Designing a minibinder against a VapC family toxin

The target is a type II toxin-antitoxin system VapC family toxin from Bacteroidota.

Target sequence: MILLDTNILIEIIRKNGEIIRKCDDLGTSNLAISSITRYEFLLGSRDKKSFTDNLRFVGKFQTIPINEEIDMVFSHLCEKYALSHRPSIPDILIAATVLHHAYLLYTLNTRDFRFIPDIQFVI

Starting binder sequence: GDKELEEFRSFLRSALKDKGKSPIELFSQAFNYYVEVAKNSDFPEEFADAMWDFMEELFRSRRR

Co-folded model of the target and the binder:
């Protein structure tokens, strides 16, 4: 499974051909989003019409829930890095998800995650 | 709308009254329900409208 960041979802909506071709090459059945990414993406909707379109769009992806094990990994990462690197809460939840499940992370902002060891990125 | 839409609306009303869960948790439960019931519905816009209204109220009602 490959976990998509919010920025990838935005680029797909913007019809970025390079990103869309990459997702097709990876296989659409292999793509998933975190429940936090789904939440962020939907909250970013500007109006009811765009929310309706966005809701249909994200409903096509498998959503990976934040369970107790992911919450424990999240807490550990926060203890280790929150003061030193001040990462966003959504980013740490995404990191915890990919580390727990051993997923690949597809993001345009690999720099935001590089301080966390063992994350595997889609290149 | 159909009976599934009214059941979904009833679920959302109950979720707004549930003070024991966070807004993110409640939204996730509502979204999971939405995906299950709306994908084959004849009324997809009504389900999305209900989700929008739920999100707006959930954000307002959880002030701290």
């Amino acid at each position: 499974m490959i976990l998509l960041d919010t920025n990838i979802l935005i680029e797909i909506i913007r019809k970025n051909g390079e990103i869309i071709r990459k997702c097709d090459d990876l296989g659409t059945s292999n793509l998933a989003i975190s429940s936090i990414t789904r939440y962020e993406f939907l909250l970013g909707s500007r109006d009811k019409k765009s929310f309706t379109d966005n809701l249909r769009f994200v409903g096509k992806f498998q959503t990976i829930p934040i369970n107790e094990e992911i919450d424990m990994v999240f807490s550990h990462l926060c203890e280790k890095y929150a003061l030193s690197h001040r990462p966003s809460i959504p980013d740490i939840l995404i990191a915890a998800t990919v580390l727990h499940h051993a997923y690949l992370l597809y993001t345009l902002n690999t720099r935001d995650f590089r301080f966390i060891p063992d994350i595997q990125f889609v290149i | 709308g159909d009976k599934e839409l009214e059941e979904f609306r009833s679920f959302l009303r109950s979720a707004l009254k549930d003070k024991g869960k966070s807004p993110i948790e409640l939204f996730s439960q509502a979204f999971n329900y939405y995906v299950e019931v709306a994908k084959n519905s004849d009324f997809p816009e009504e389900f999305a409208d209900a989700m929008w209204d739920f999100m707006e109220e959930l954000f307002r009602s959880r002030r701290r």

All structures and outcomes here are computed rather than measured, with each design scored at its predicted binding interface.

Trial 1. Problem: What happens when the starting binder receives F31H and Y34I in its second helix, plus A48H and D49E in its third? Solution: Predicted binding is reduced. Two aromatic side chains give way to smaller ones, but neither design has a reliable position on the target, so contacts cannot explain the drop. The starting design remains the parent sequence, the best so far.

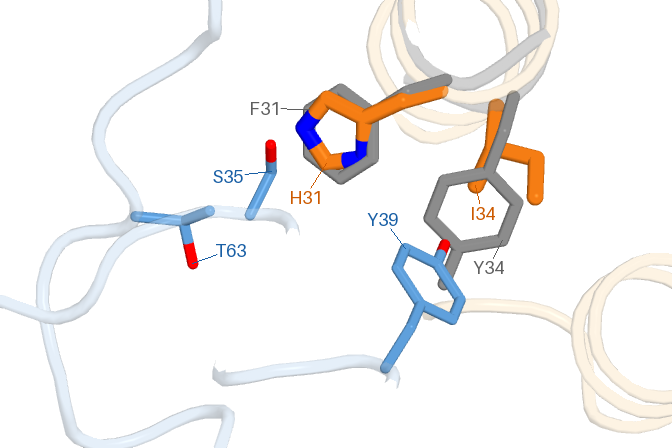
F31H and Y34I with target S35, Y39 and T63, the old binder overlaid on the new pose; old side chains are gray, new ones orange and target residues blue. Dashes in these pictures mark polar contacts in a single prediction; some don't hold up in repeat predictions, and the text doesn't count them.

Trial 2. Problem: What does A48E do alone in the binder's third helix? Solution: Predicted binding is essentially unchanged. A longer, negatively charged side chain leaves the docking uncertain, and the change is not kept.

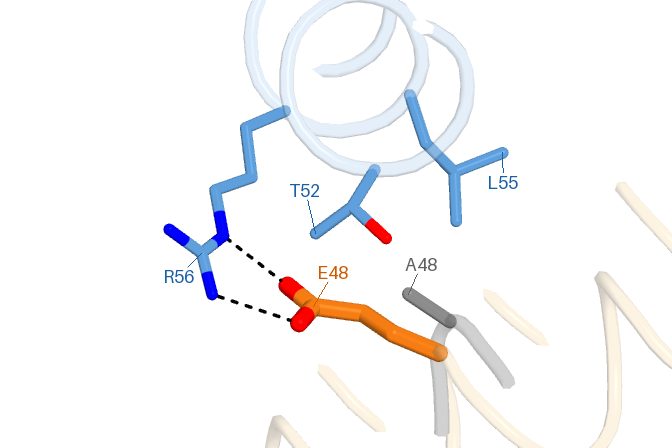
A48E with target T52, L55 and R56.

Trial 3. Problem: How does I24V, in the binder's second helix, compare? Solution: It scores about level with the parent sequence. Valine keeps isoleucine's branched, nonpolar character with one carbon fewer, and the binder still finds no definite site. I24 stays.

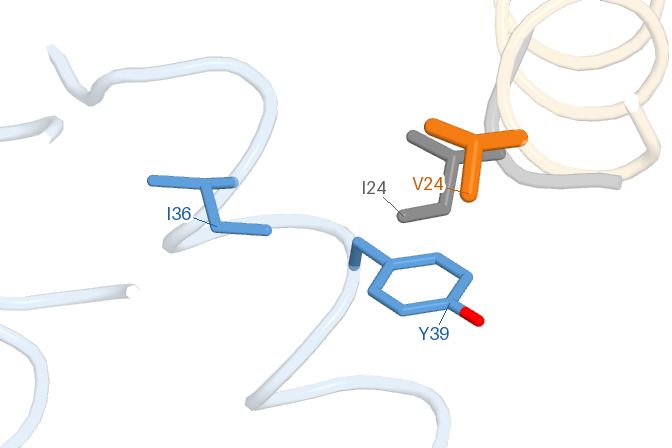
I24V with target I36 and Y39.

Trial 4. Problem: What is the effect of L16I in the binder's first helix? Solution: Computed binding hardly moves. The change only shifts a branch within a hydrophobic side chain, and the placement remains unresolved. It is set aside.

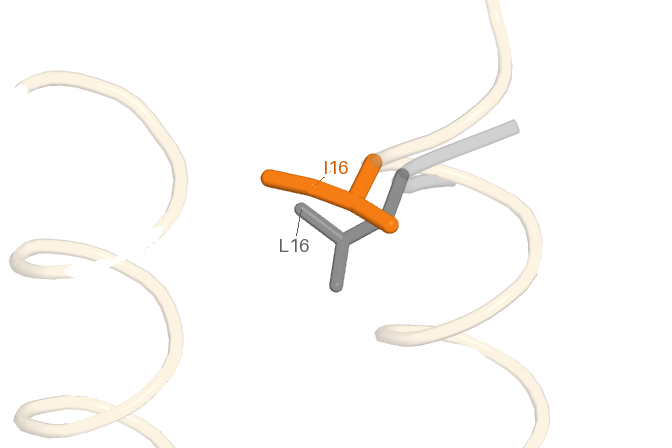
Close-up of L16I, with no target residue near enough to draw.

Trial 5. Problem: How does the binder fare with V35I in its second helix? Solution: It performs much like the parent sequence in silico. One extra carbon yields no trustworthy arrangement of the two proteins, so V35 is retained.

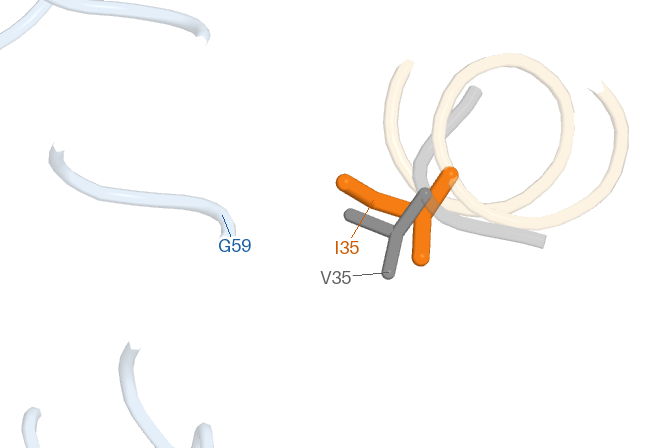
V35I with target G59.

Trial 6. Problem: What follows from F27Y in the binder's second helix, together with M51R, D53S and M55F in its third? Solution: The variant underperforms in silico and is dropped. The changes add a hydroxyl, introduce a positive charge, remove a negative one and replace a flexible chain with a ring. With the docking uncertain before and after, the loss cannot be traced to any contact.

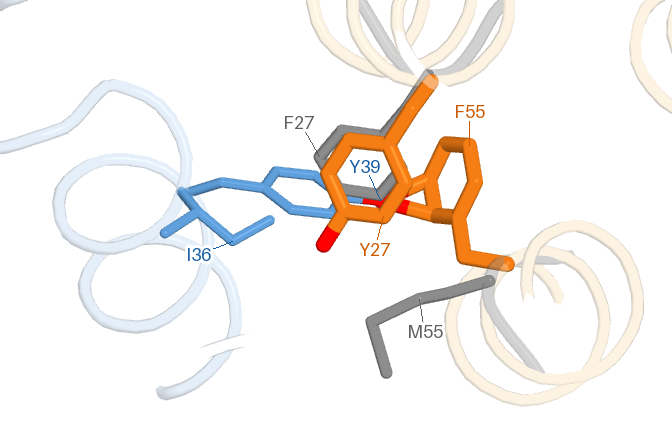
F27Y and M55F with target I36 and Y39, the old binder overlaid on the new pose.

Trial 7. Problem: What does D49V do in the binder's third helix? Solution: Predicted binding stays about the same. Trading an acid for a nonpolar group does not settle where the binder sits, and the parent sequence stands.

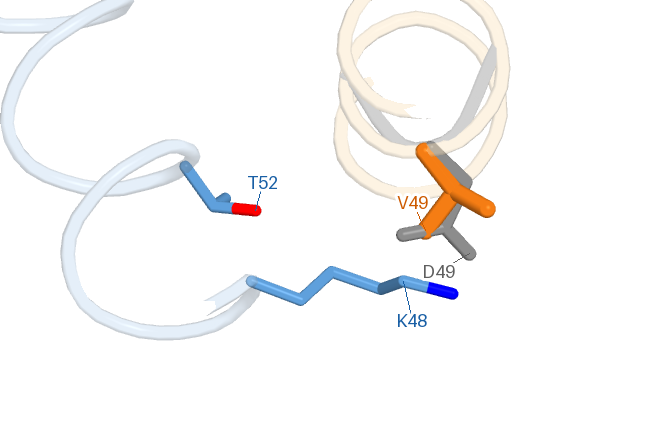
D49V with target K48 and T52.

Trial 8. Problem: How do N32W in the binder's second helix and A48M, M51S and W52Y in its third perform together? Solution: The combination is inferior by the score and is discarded. Hydrophobic bulk grows at positions 32 and 48 and shrinks at 51 and 52, but there is no dependable model of the complex to show which matters.

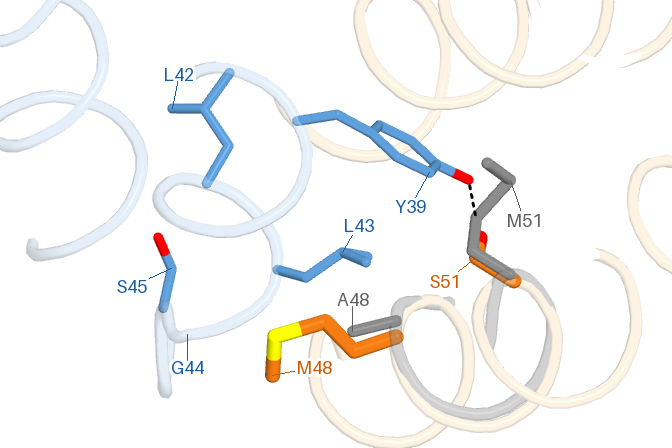
A48M and M51S with target Y39, L42, L43, G44 and S45, the old binder overlaid on the new pose.

Trial 9. Problem: What comes of reversing a charge with K39E in the binder's second helix? Solution: The score is roughly unchanged. Neither charge gives a well-defined binding mode, and the binder keeps K39.

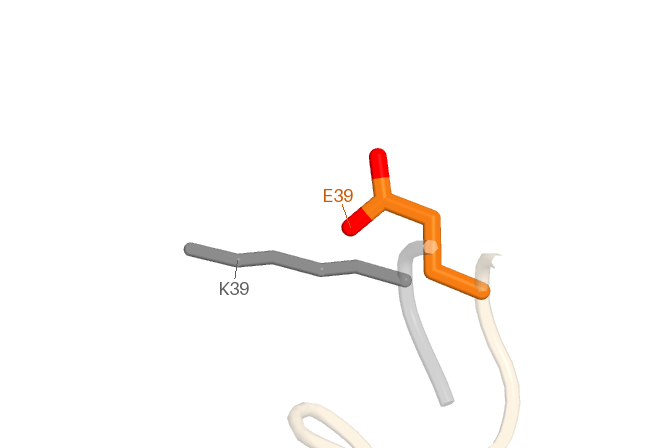
Close-up of K39E, with no target residue near enough to draw.

Trial 10. Problem: What do F31L and Y34F do in the binder's second helix? Solution: Computed binding holds roughly steady. One position loses its ring and the other its hydroxyl, while the binder's location stays in doubt. Neither change is carried forward.

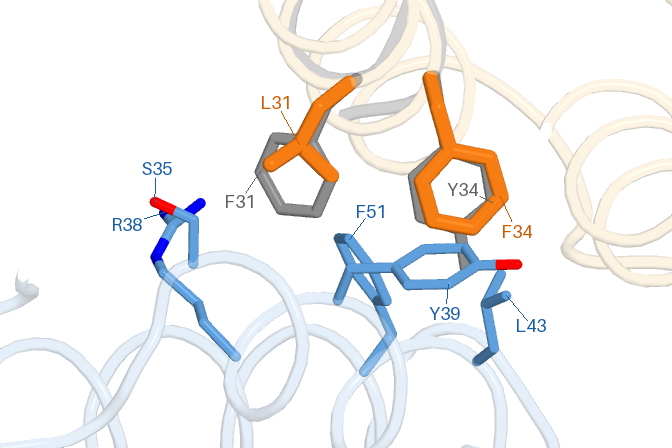
F31L and Y34F with target S35, R38, Y39, L43 and F51, the old binder overlaid on the new pose.

Trial 11. Problem: How does N32M, in the same binder helix, score? Solution: It comes out about even with the parent sequence. Replacing a polar amide with a flexible, nonpolar chain establishes no credible interface, so N32 remains.

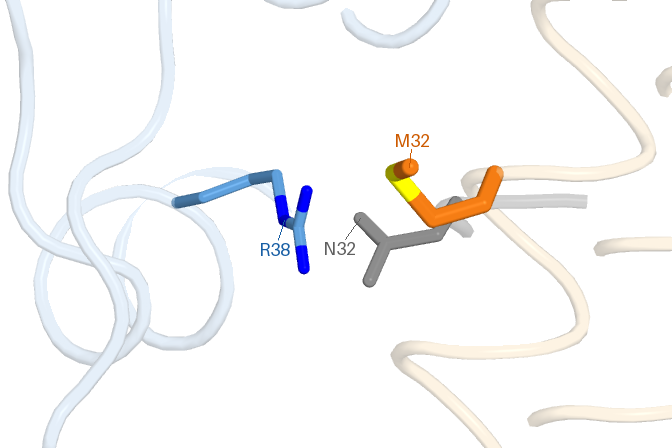
N32M with target R38.

Trial 12. Problem: What is the effect of F31Y in the binder's second helix? Solution: Predicted binding is improved. With phenylalanine the docking is uncertain; with tyrosine the binder takes a defined position, and Y31 rests against target R38, L42 and L55. A ring suits these leucines and the hydrocarbon stem of arginine. The added hydroxyl may help fix its orientation, though the packing alone does not show how. This variant becomes the parent sequence.

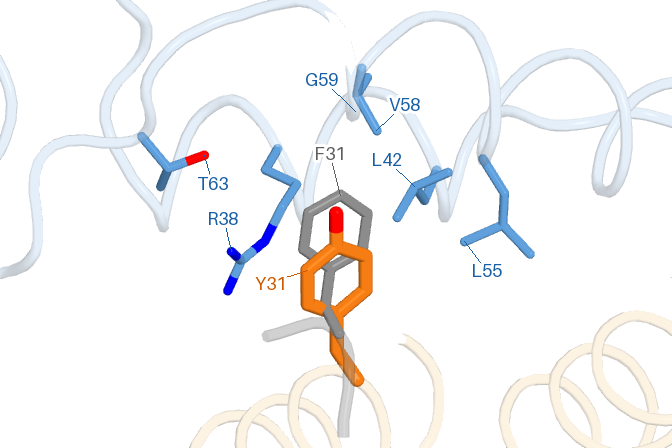
F31Y with target R38, L42, L55, V58, G59 and T63.

Trial 13. Problem: What happens with I24V and S28D in the binder's second helix, plus M55L and F59H in its third? Solution: Computed binding goes up sharply. Binder S28 only grazes target R38, whereas D28 forms a salt bridge with it and a hydrogen bond to target S35. Binder I24 lies against target Y39, and V24 adds target S35 and I36. Binder M55 meets target L43 and F51, while its leucine replacement also reaches target Y39 and L42. Binder H59 keeps the contact that F59 has with target L43, and binder Y31 loses touch with target L42.

The charge pairing and broader hydrophobic packing are plausible causes, but no single change can be credited. I24V makes no clear difference alone in trial 3, although that design lacks a settled interface. All four changes enter the parent sequence.

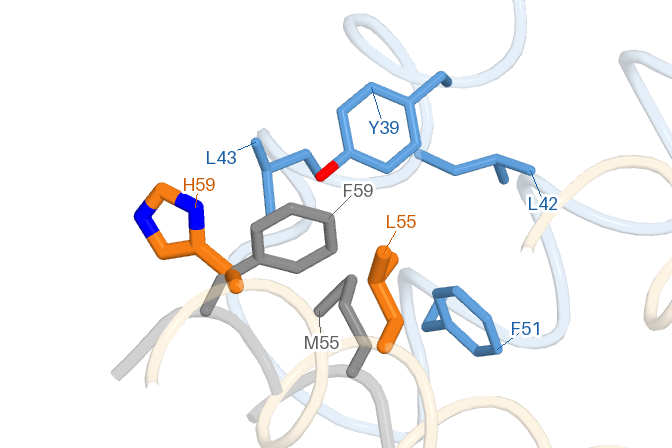
M55L and F59H with target Y39, L42, L43 and F51.

Trial 14. Problem: How do P23A and F27M, both in the binder's second helix, compare? Solution: The pair outperforms the parent sequence in silico. Binder A23 touches target Y39 just as proline does, and M27 keeps the contact of F27 with Y39 while giving up target L42. Elsewhere, binder Y31 gains a hydrogen bond to the backbone of target L55, and binder M51 now leans on that same leucine. The smaller alanine and more flexible methionine may let the helices seat better, though their contributions cannot be separated. Both are carried forward.

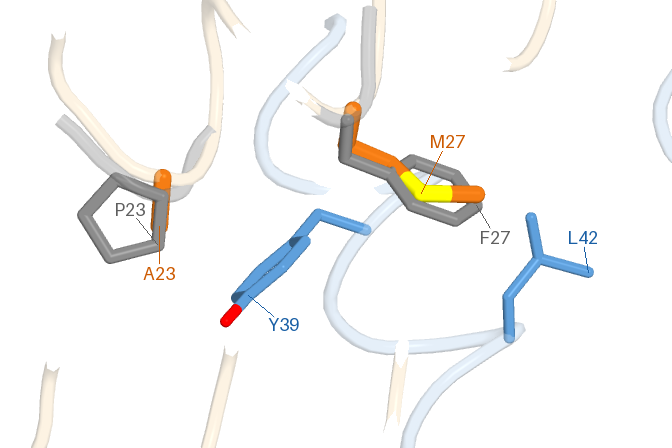
F27M and P23A with target Y39 and L42.

Trial 15. Problem: What do E25Q and Q29E do in the binder's second helix? Solution: Predicted binding is about the same. The changes move a negative charge one helical turn along, between positions with no lasting target contact before or after, which probably explains the indifference. Neither is kept.

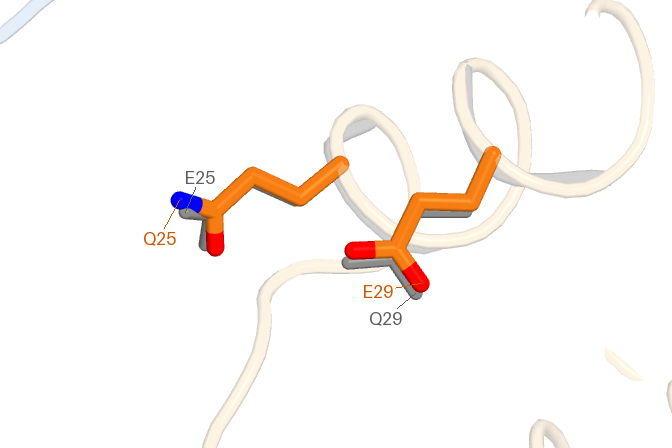
Close-up of E25Q and Q29E, with no target residue near enough to draw.

Trial 16. Problem: What about D2E in the binder's first helix, combined with Q29E in its second? Solution: The variant scores on a par with the parent sequence. One acid lengthens and another is added, but neither the old nor the new side chains consistently engage the target. The parent sequence stays.

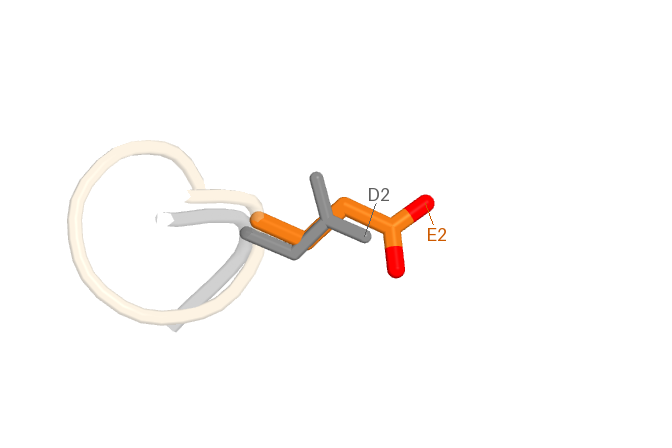
Close-up of D2E, with no target residue near enough to draw.

Trial 17. Problem: What results from A23V and Y31S in the binder's second helix, with W52Y and L55Q in its third? Solution: The variant scores far below the parent sequence. Binder Y31 lies against target R38, L55 and V58 and hydrogen-bonds to the backbone of target L55 and G59; the short S31 keeps only R38. Binder L55 fits among target Y39, L42, L43 and F51, but polar Q55 retains only F51. Binder W52 covers target S45, D47, K48 and F51, and Y52 loses S45. Binder V23 still touches target Y39, while V24 slips off target S35.

New hydrogen bonds to target R38 from binder N32 and the D28 backbone, and a contact between binder V35 and target G59, do not compensate. The losses at binder positions 31 and 55 seem the likeliest causes, but neither is tested in isolation here. The changes are rejected.

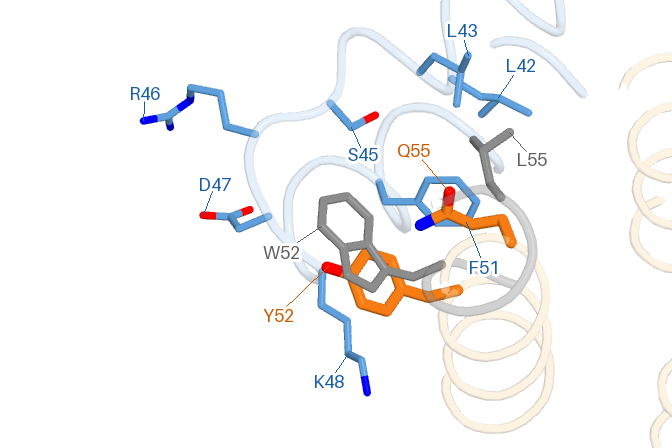
W52Y and L55Q with target L42, L43, S45, R46, D47, K48 and F51.

The best design is the one from trial 14, carrying P23A, I24V, F27M, S28D, F31Y, M55L and F59H. It scores far above the start and has a confidently predicted interface.

Final binder sequence: GDKELEEFRSFLRSALKDKGKSAVELMDQAYNYYVEVAKNSDFPEEFADAMWDFLEELHRSRRR

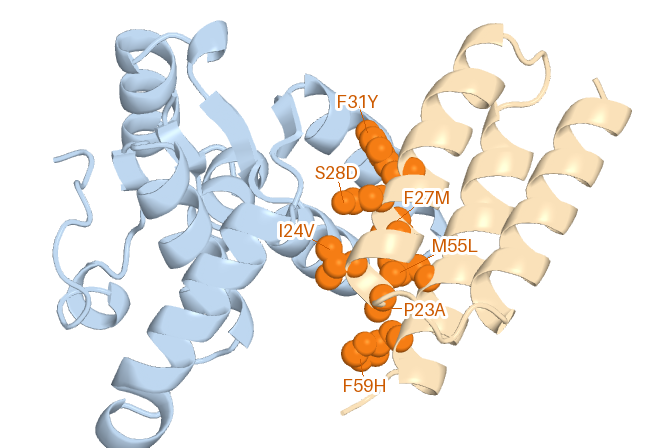
The final complex, with the target pale blue, the binder pale orange and side chains that differ from the start as orange spheres.

Against this target, the predictions favor a binder whose second and third helices cover a largely hydrophobic, helical patch formed by target Y39, L42, L43, F51 and L55. Tyrosine at binder position 31 has the clearest support, as the only change that improves predicted binding alone. In the final model it combines ring packing with hydrogen bonds to the target backbone.

The other preferences rest on grouped changes or modelled contacts. Leucine at binder position 55 fills the middle of the patch, and A23, V24 and M27 supply small or flexible nonpolar side chains around target Y39. Binder M51 meets target F51 and L55, while binder Y34, A48 and H59 touch target L55, T52 and L43, respectively. The large ring of binder W52 spans target F51, K48 and the neighboring loop. Acids suit the target's positive charges, with binder D28 pairing with target R38 and binder D53 with target K48.

The predictions argue against shrinking the aromatic residues at binder positions 31 and 52 while making position 55 polar. They show little to gain from the changes tried at binder positions 2, 25 and 29, which make no sustained contact with the target.